# Binder design against a HicB-like antitoxin

The target is a HicB-like antitoxin domain-containing protein from a Clostridiales bacterium.

Target sequence: MKKFTYPAVLFYDDEEKCYIIAMFDIGLVTSGETVEQAHNNAREMLDAYLECAYAFETDIPEPSSFDIVCKTHPKEMCVLVESTLNDKNKAV

Starting minibinder: MKEYYAFYVKSGDRFYFLIVEVDENGKITLYMDSYAKTQEEFITRFAEEKGISVEEIIPEEEVLEFER

Predicted structure:
């Protein structure tokens, strides 16, 4: 499996008392009690998304530029989410 | 006319909500969520964002399972 890295935006939700993390290129949104937990949850969710994408043989959207996402979201934390899926069992 | 199908996904020990979009050419796009508390909440939010009726999204009984 090819590794994918997507820019994500992270912010605190005062109402729900959690951190929200969103990868807009692929429409993935999740949360965590801490920044680290939200980031880890986003990574796990990205891996699950890719498993589905391979099973359905879908096109996987190209990541947006991290710099552009940071510039368009200056009040939020910007991070990179990198997939951890390994293609060792599915070598071409 | 696009078609929409909603699934549950099990990946390892985690569960996610999935909507599969199929366009008129057969191109598939995936939308996944774990922030919503129920599949219905995700479907409702997705339909609003897409500007479609909730009835256009067909919930499927099948759970898609993946191992890691």
């Amino acid at each position: 499996m090819k590794k994918f890295t997507y820019p994500a935006v992270l912010f605190y939700d005062d109402e729900e008392k959690c951190y929200i993390i969103a990868m807009f290129d692929i429409g993935l949104v999740t949360s965590g009690e801490t920044v680290e937990q939200a980031h880890n949850n986003a990574r796990e969710m990205l891996d699950a998304y890719l498993e589905c994408a391979y099973a359905f043989e879908t096109d996987i959207p190209e990541p947006s530029s991290f710099d552009i996402v940071c510039k368009t979201h200056p009040k939020e934390m910007c991070v990179l989410v990198e997939s951890t899926l390994n293609d060792k069992n599915k070598a071409v | 006319m696009k078609e929409y199908y909603a699934f549950y996904v099990k990946s390892g020990d985690r569960f996610y909500f999935l909507i599969v979009e199929v366009d008129e050419n057969g191109k598939i796009t995936l939308y996944m969520d774990s922030y919503a508390k129920t599949q219905e909440e995700f479907i409702t939010r997705f339909a609003e964002e897409k500007g479609i009726s909730v009835e256009e999204i067909i919930p499927e009984e099948e759970v898609l399972e993946f191992e890691r």

All structures and binding effects here are computed, and only experiments could confirm them.

## 1. K27N and L30Y

Binder K27 has no lasting target contact, while L30, on strand 3, rests against the target's helical Y49, C52, A53 and F56 and loop residue T58. The design comes out behind the start in the prediction. Y30 misses A53 and F56, and binder V20 and I28 also leave F56. The ring may be too bulky here, and new backbone hydrogen bonds from binder M32 to target G27 and V29 do not compensate.

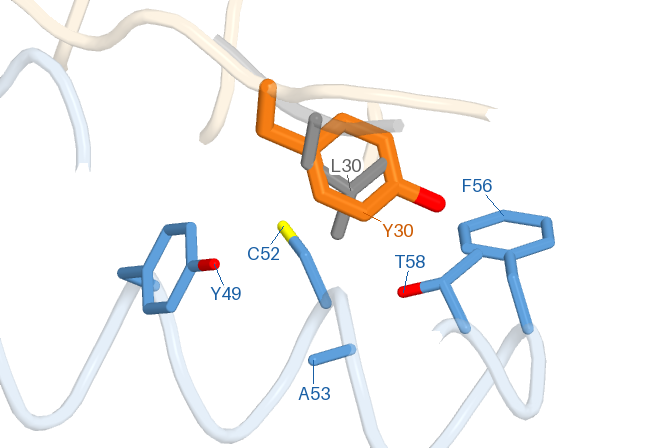
L30Y beside target Y49, C52, A53, F56 and T58, with the old side chain gray, the new one orange and the target blue. Each close-up shows one of several predicted models, with close polar atoms joined by dashes; the description keeps to bonds found in a majority of the models.

## 2. L30E and F66Y

Besides L30, this design changes binder F66, which lies against target E51, C52 and A55 from strand 4. It too comes out behind. Y66 keeps those partners, while E30 hydrogen-bonds to the A53 backbone but loses F56. A carboxylate probably suits this largely nonpolar patch poorly.

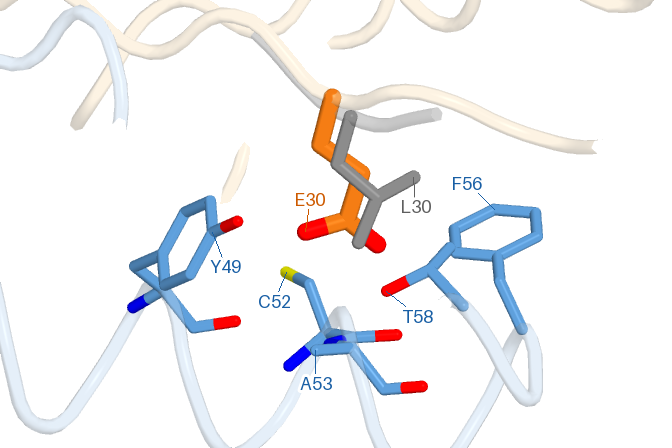
L30E with target Y49, C52, A53, F56 and T58.

## 3. Y16F and M32Q

Binder Y16, on strand 2, touches target M45 and A48; M32 covers both, plus Y49 and C52. The prediction puts this design far behind. F16 retains only A48, and Q32 only Y49. Lost nonpolar coverage of the helix is the likely cost, though either replacement could contribute.

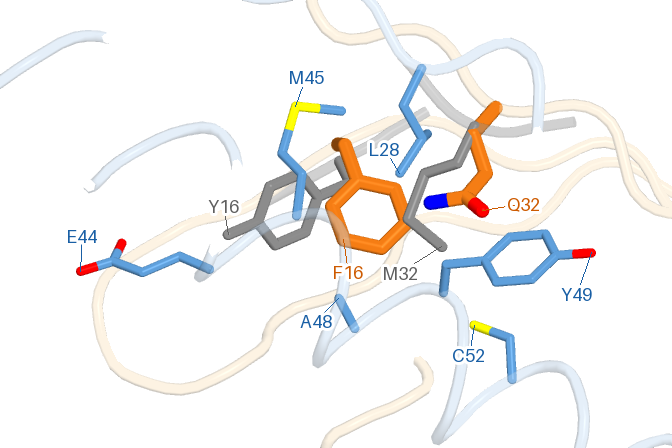
M32Q and Y16F with target L28, E44, M45, A48, Y49 and C52.

## 4. V9I and S34F

Binder V9, on strand 1, meets target C52, and loop residue S34 hydrogen-bonds to target T30. The pair comes out behind. I9 still meets C52, but F34 gives up the hydrogen bond and settles on target M45, which binder M32 leaves. The ring may simply displace a useful contact.

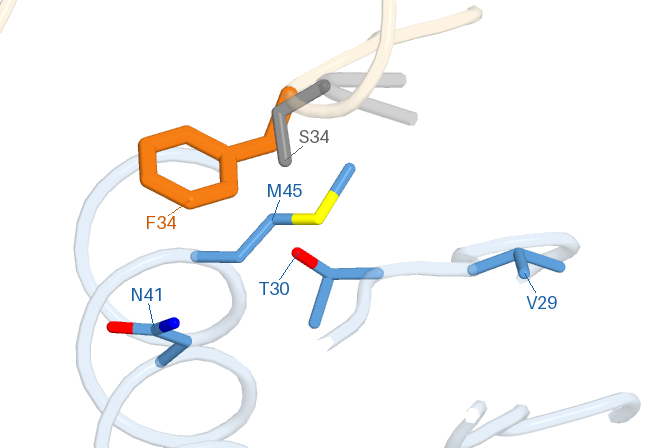
S34F with target V29, T30, N41 and M45.

## 5. M32F and D33F

Binder M32 spans target M45, A48, Y49 and C52, while neighboring D33 only grazes V29 and M45. The predicted result is about level, and the starting design stays. F32 keeps methionine's partners and adds target L28, suggesting room for a ring, while F33 remains peripheral. Elsewhere, gains and losses may cancel: binder L18 reaches C52, but S11 loses its hydrogen bond to target E51.

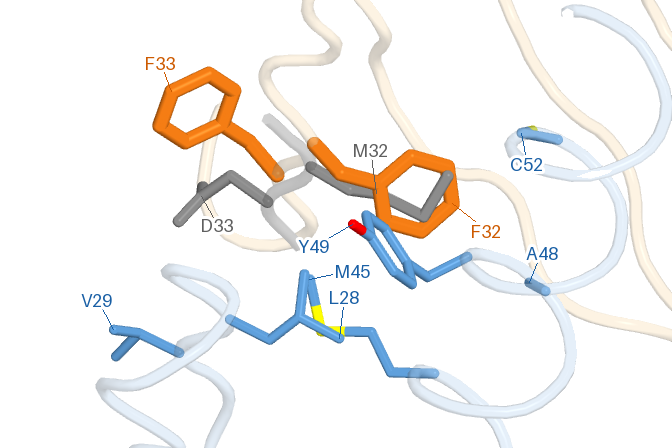
M32F and D33F with target L28, V29, M45, A48, Y49 and C52.

## 6. L18M and D33I

Binder L18, on strand 2, only brushes target C52 and F56, and D33 is similarly marginal. This design comes out behind in the prediction. M18 packs more fully against both residues and I33 adds little, while binder Y35 loses target I20. These contacts do not clearly explain the decline.

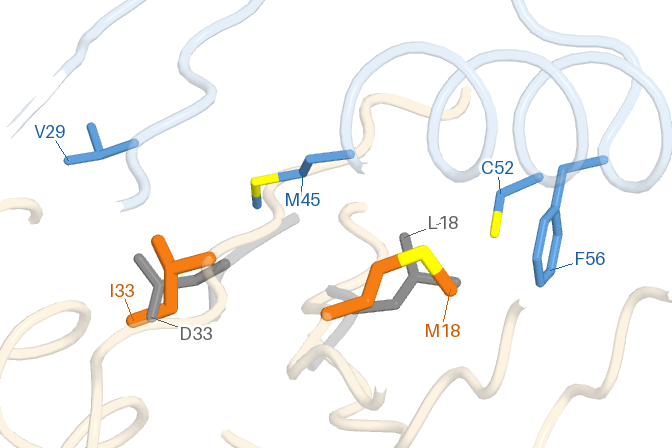
L18M and D33I with target V29, M45, C52 and F56.

## 7. F7Y and V63E

Neither binder F7, on strand 1, nor loop residue V63 touches the target consistently. The design comes out ahead in the prediction and becomes the best design so far. Y7 now lies against target F56, while E63 stays clear; binder L18 also packs against target C52, and R14 against E44. Fuller coverage of the helix may help, although the replacements' effects cannot be separated.

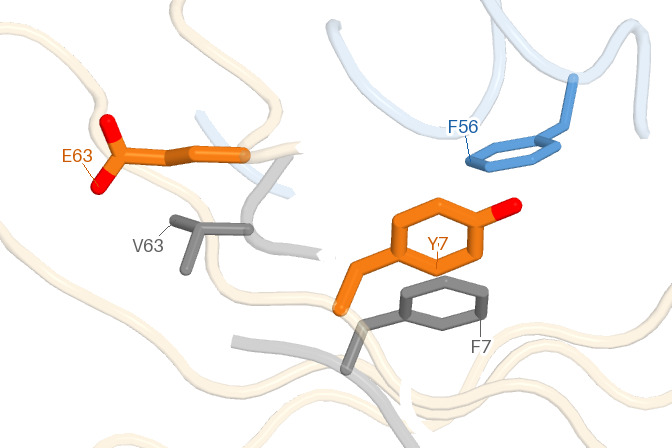
F7Y and V63E with target F56.

## 8. R14E and D33E

In the best design so far, binder R14, on strand 2, hydrogen-bonds to target N41 and lies along E44; D33 skims M45. The replacements come out behind and are dropped. E33 remains marginal, but E14 loses the hydrogen bond and brings negative charge near E44, so repulsion is a plausible cause. Binder Y16 also loses a hydrogen bond to the M45 backbone.

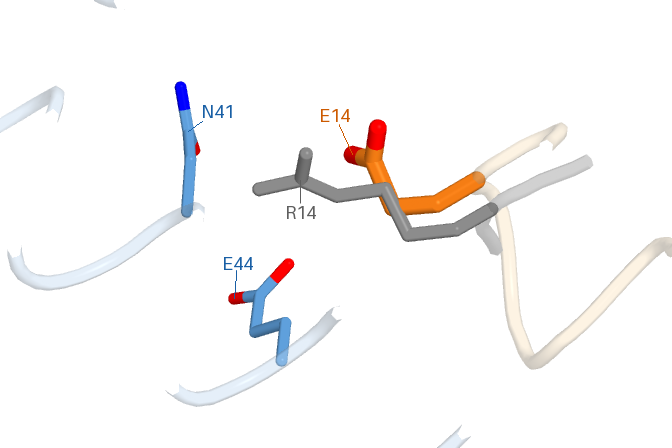
R14E with target N41 and E44.

## 9. Y5F and E60I

Binder Y5, on strand 1, and E60, in a loop, have no regular target partners. The prediction is essentially unchanged, and neither replacement is kept. F5 and I60 also stay off the target, which probably explains the indifference.

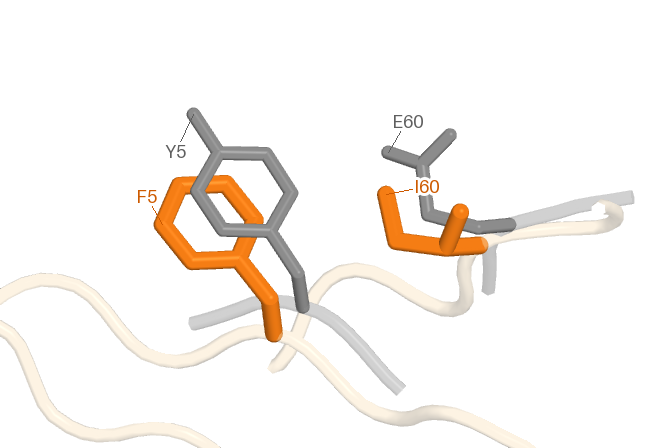
Y5F and E60I, with no target residue near enough to draw.

## 10. Y7F and F66N

Binder Y7 contacts target F56, and F66 covers E51, C52 and A55. This design comes out behind the best design so far. The restored F7 hardly reaches F56, and N66 hydrogen-bonds to E51 but abandons C52 and A55. Binder S11 loses its own bond to E51, so the design seems to sacrifice packing merely to exchange hydrogen bonds.

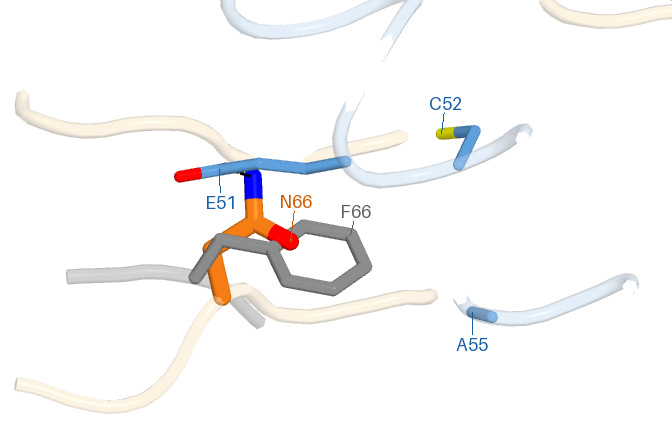
F66N with target E51, C52 and A55.

## 11. S11A and D33E

Binder S11, on strand 1, touches target A48 and hydrogen-bonds to E51, while D33 grazes M45. The design comes out roughly even and is not carried forward. A11 keeps A48 without the hydrogen bond, which therefore appears dispensable. That E33 is tolerated here also points toward R14E as the liability in design 8.

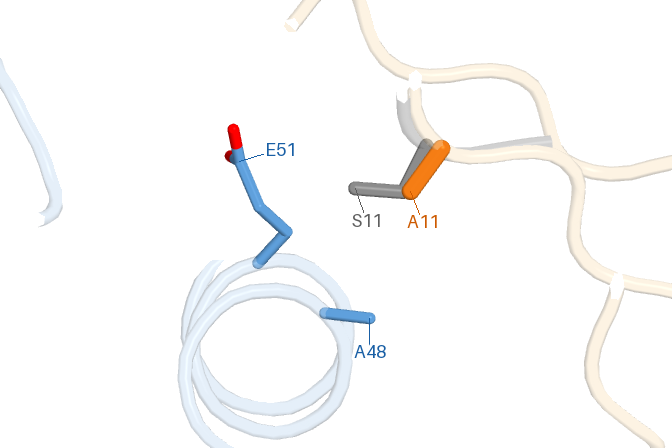
S11A with target A48 and E51.

## 12. M32L and F66R

Binder M32 and F66 both touch target C52, along with different neighbors on its helix. Replacing them leaves the design far behind in the prediction. L32 gains target L28 but misses C52, while R66 forms a salt bridge with E51 and loses C52 and A55. The charge pair apparently cannot make up for the lost packing.

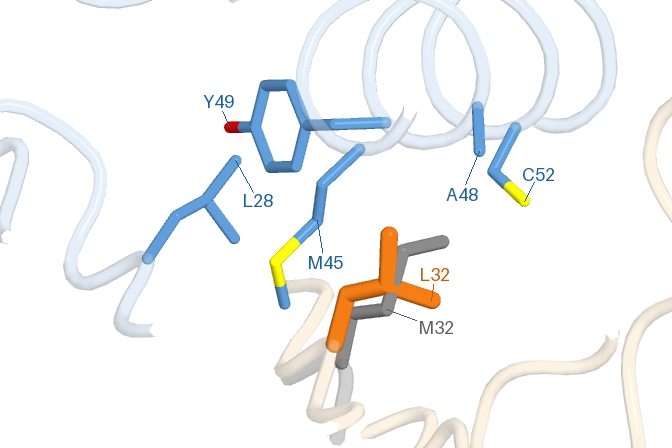
M32L with target L28, M45, A48, Y49 and C52.

## 13. V9I and L30M

Binder V9 contacts target C52, and L30 currently contacts C52, A53, F56 and T58. The design comes out behind. I9 keeps C52 and M30 exchanges T58 for Y49, but binder Y7 leaves F56 and S11 leaves A48 and E51. New polar contacts form farther away, including a salt bridge from binder K37 to target E16, suggesting a shift that loosens the fit along the helix.

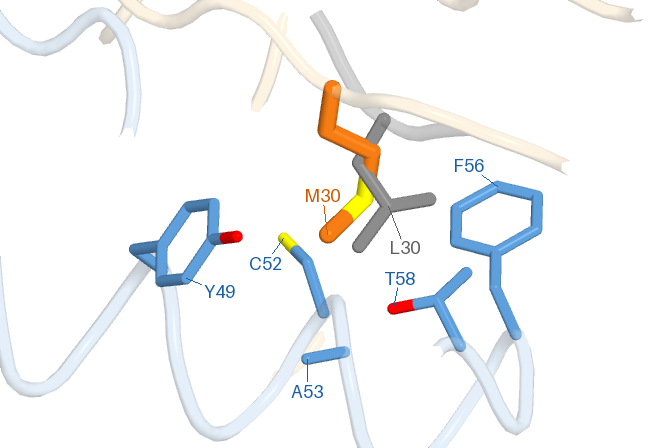
L30M with target Y49, C52, A53, F56 and T58.

## 14. Y16F and L30E

Binder Y16 packs against target M45 and A48 and hydrogen-bonds to the M45 backbone; L30 sits by F56. The prediction places this pair behind. F16 preserves the packing but lacks the hydroxyl for that bond, and E30 again gains a bond to the A53 backbone while losing F56. Either loss could matter.

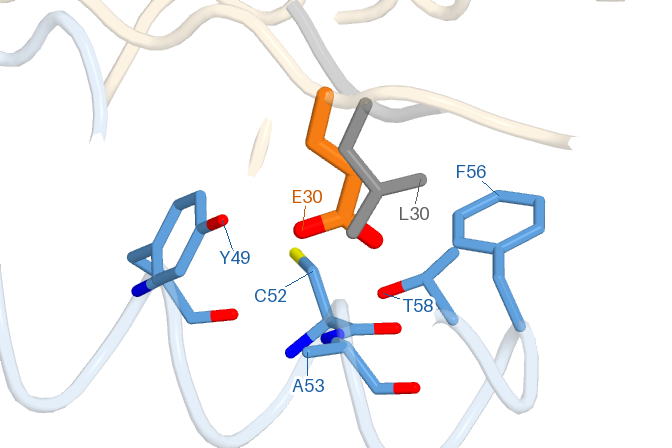
L30E with target Y49, C52, A53, F56 and T58.

## 15. L18F and R68G

Binder L18 touches target C52, and terminal R68 forms salt bridges with target E44 and D47. The design comes out far behind. Glycine cannot maintain those bridges, and although F18 adds target Y49, binder V9 and S11 lose their hold on the helix. Lost charge pairing, crowding by the ring, or both may be responsible.

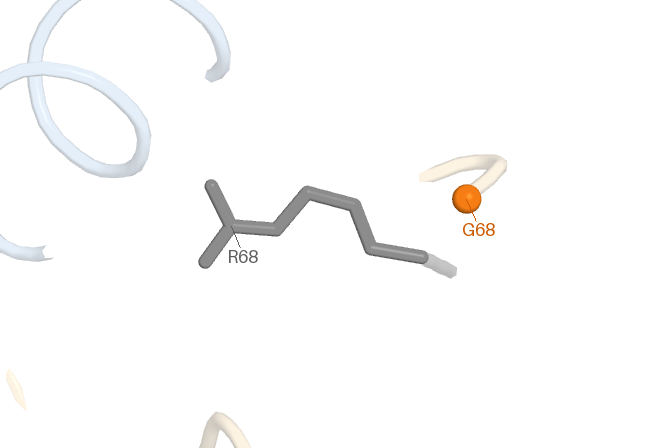
R68G, with the old binder laid onto the new pose and no target residue near enough to draw.

## 16. Y8R and D33S

Binder Y8, on strand 1, has no persistent target contact, and D33 only brushes target M45. This design comes out ahead in the prediction, becoming the best design so far. Neither R8 nor S33 gains a partner, though binder R68 adds a salt bridge to target E51. A more positive binder may suit this acidic target, but direct contacts at the replaced positions do not explain the gain.

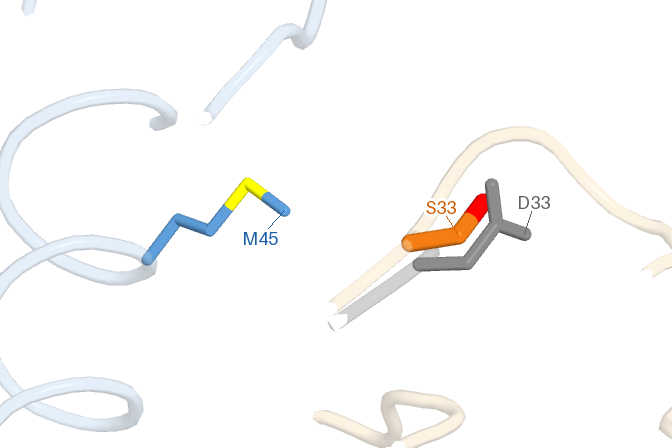
D33S with target M45.

## 17. R14K and S34P

Binder R14 engages target N41 and E44, and S34 hydrogen-bonds to target T30. The pair comes out behind and is discarded. K14 keeps both partners and forms a salt bridge with E44, whereas P34 trades the T30 bond for contact with V29. Binder L18 loses F56 and M32 loses C52, so proline may be distorting the fit.

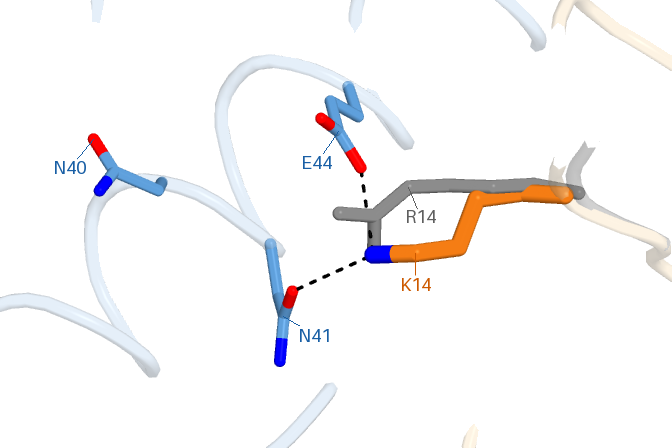
R14K with target N40, N41 and E44.

## What the predictions favor

The best overall is design 16, which carries F7Y, Y8R, D33S and V63E. It comes out ahead of the start, with a confidently predicted interface.

Final sequence: MKEYYAYRVKSGDRFYFLIVEVDENGKITLYMSSYAKTQEEFITRFAEEKGISVEEIIPEEEELEFER

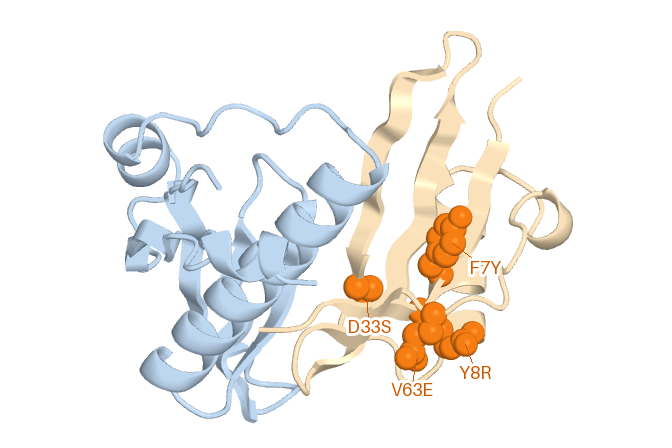
The final complex, with the target pale blue, the binder pale orange and side chains that differ from the start as orange spheres.

The predictions favor a nonpolar sheet face covering the target helix from M45 to F56. Binder Y7, V9, L18, V20, I28, L30, L64 and F66 gather around target C52 and F56, while Y16 and M32 cover M45 and A48. Leucine is preferred at binder position 30, methionine or possibly phenylalanine at 32, phenylalanine at 66, and tyrosine at 7 and 16.

At the edges, the predictions favor arginines at binder positions 14 and 68, facing the target's acidic E44, D47 and E51. Binder S34 supplies a small hydrogen-bonding side chain for target T30, and Y35 a ring against the target's strands.

Because replacements came in pairs, these individual preferences remain inferences. The predictions argue against negative charge near target E44, polar replacements at binder positions 30 and 32, a ring or proline at 34, and giving up packing on target C52 or F56 for an extra hydrogen bond or salt bridge.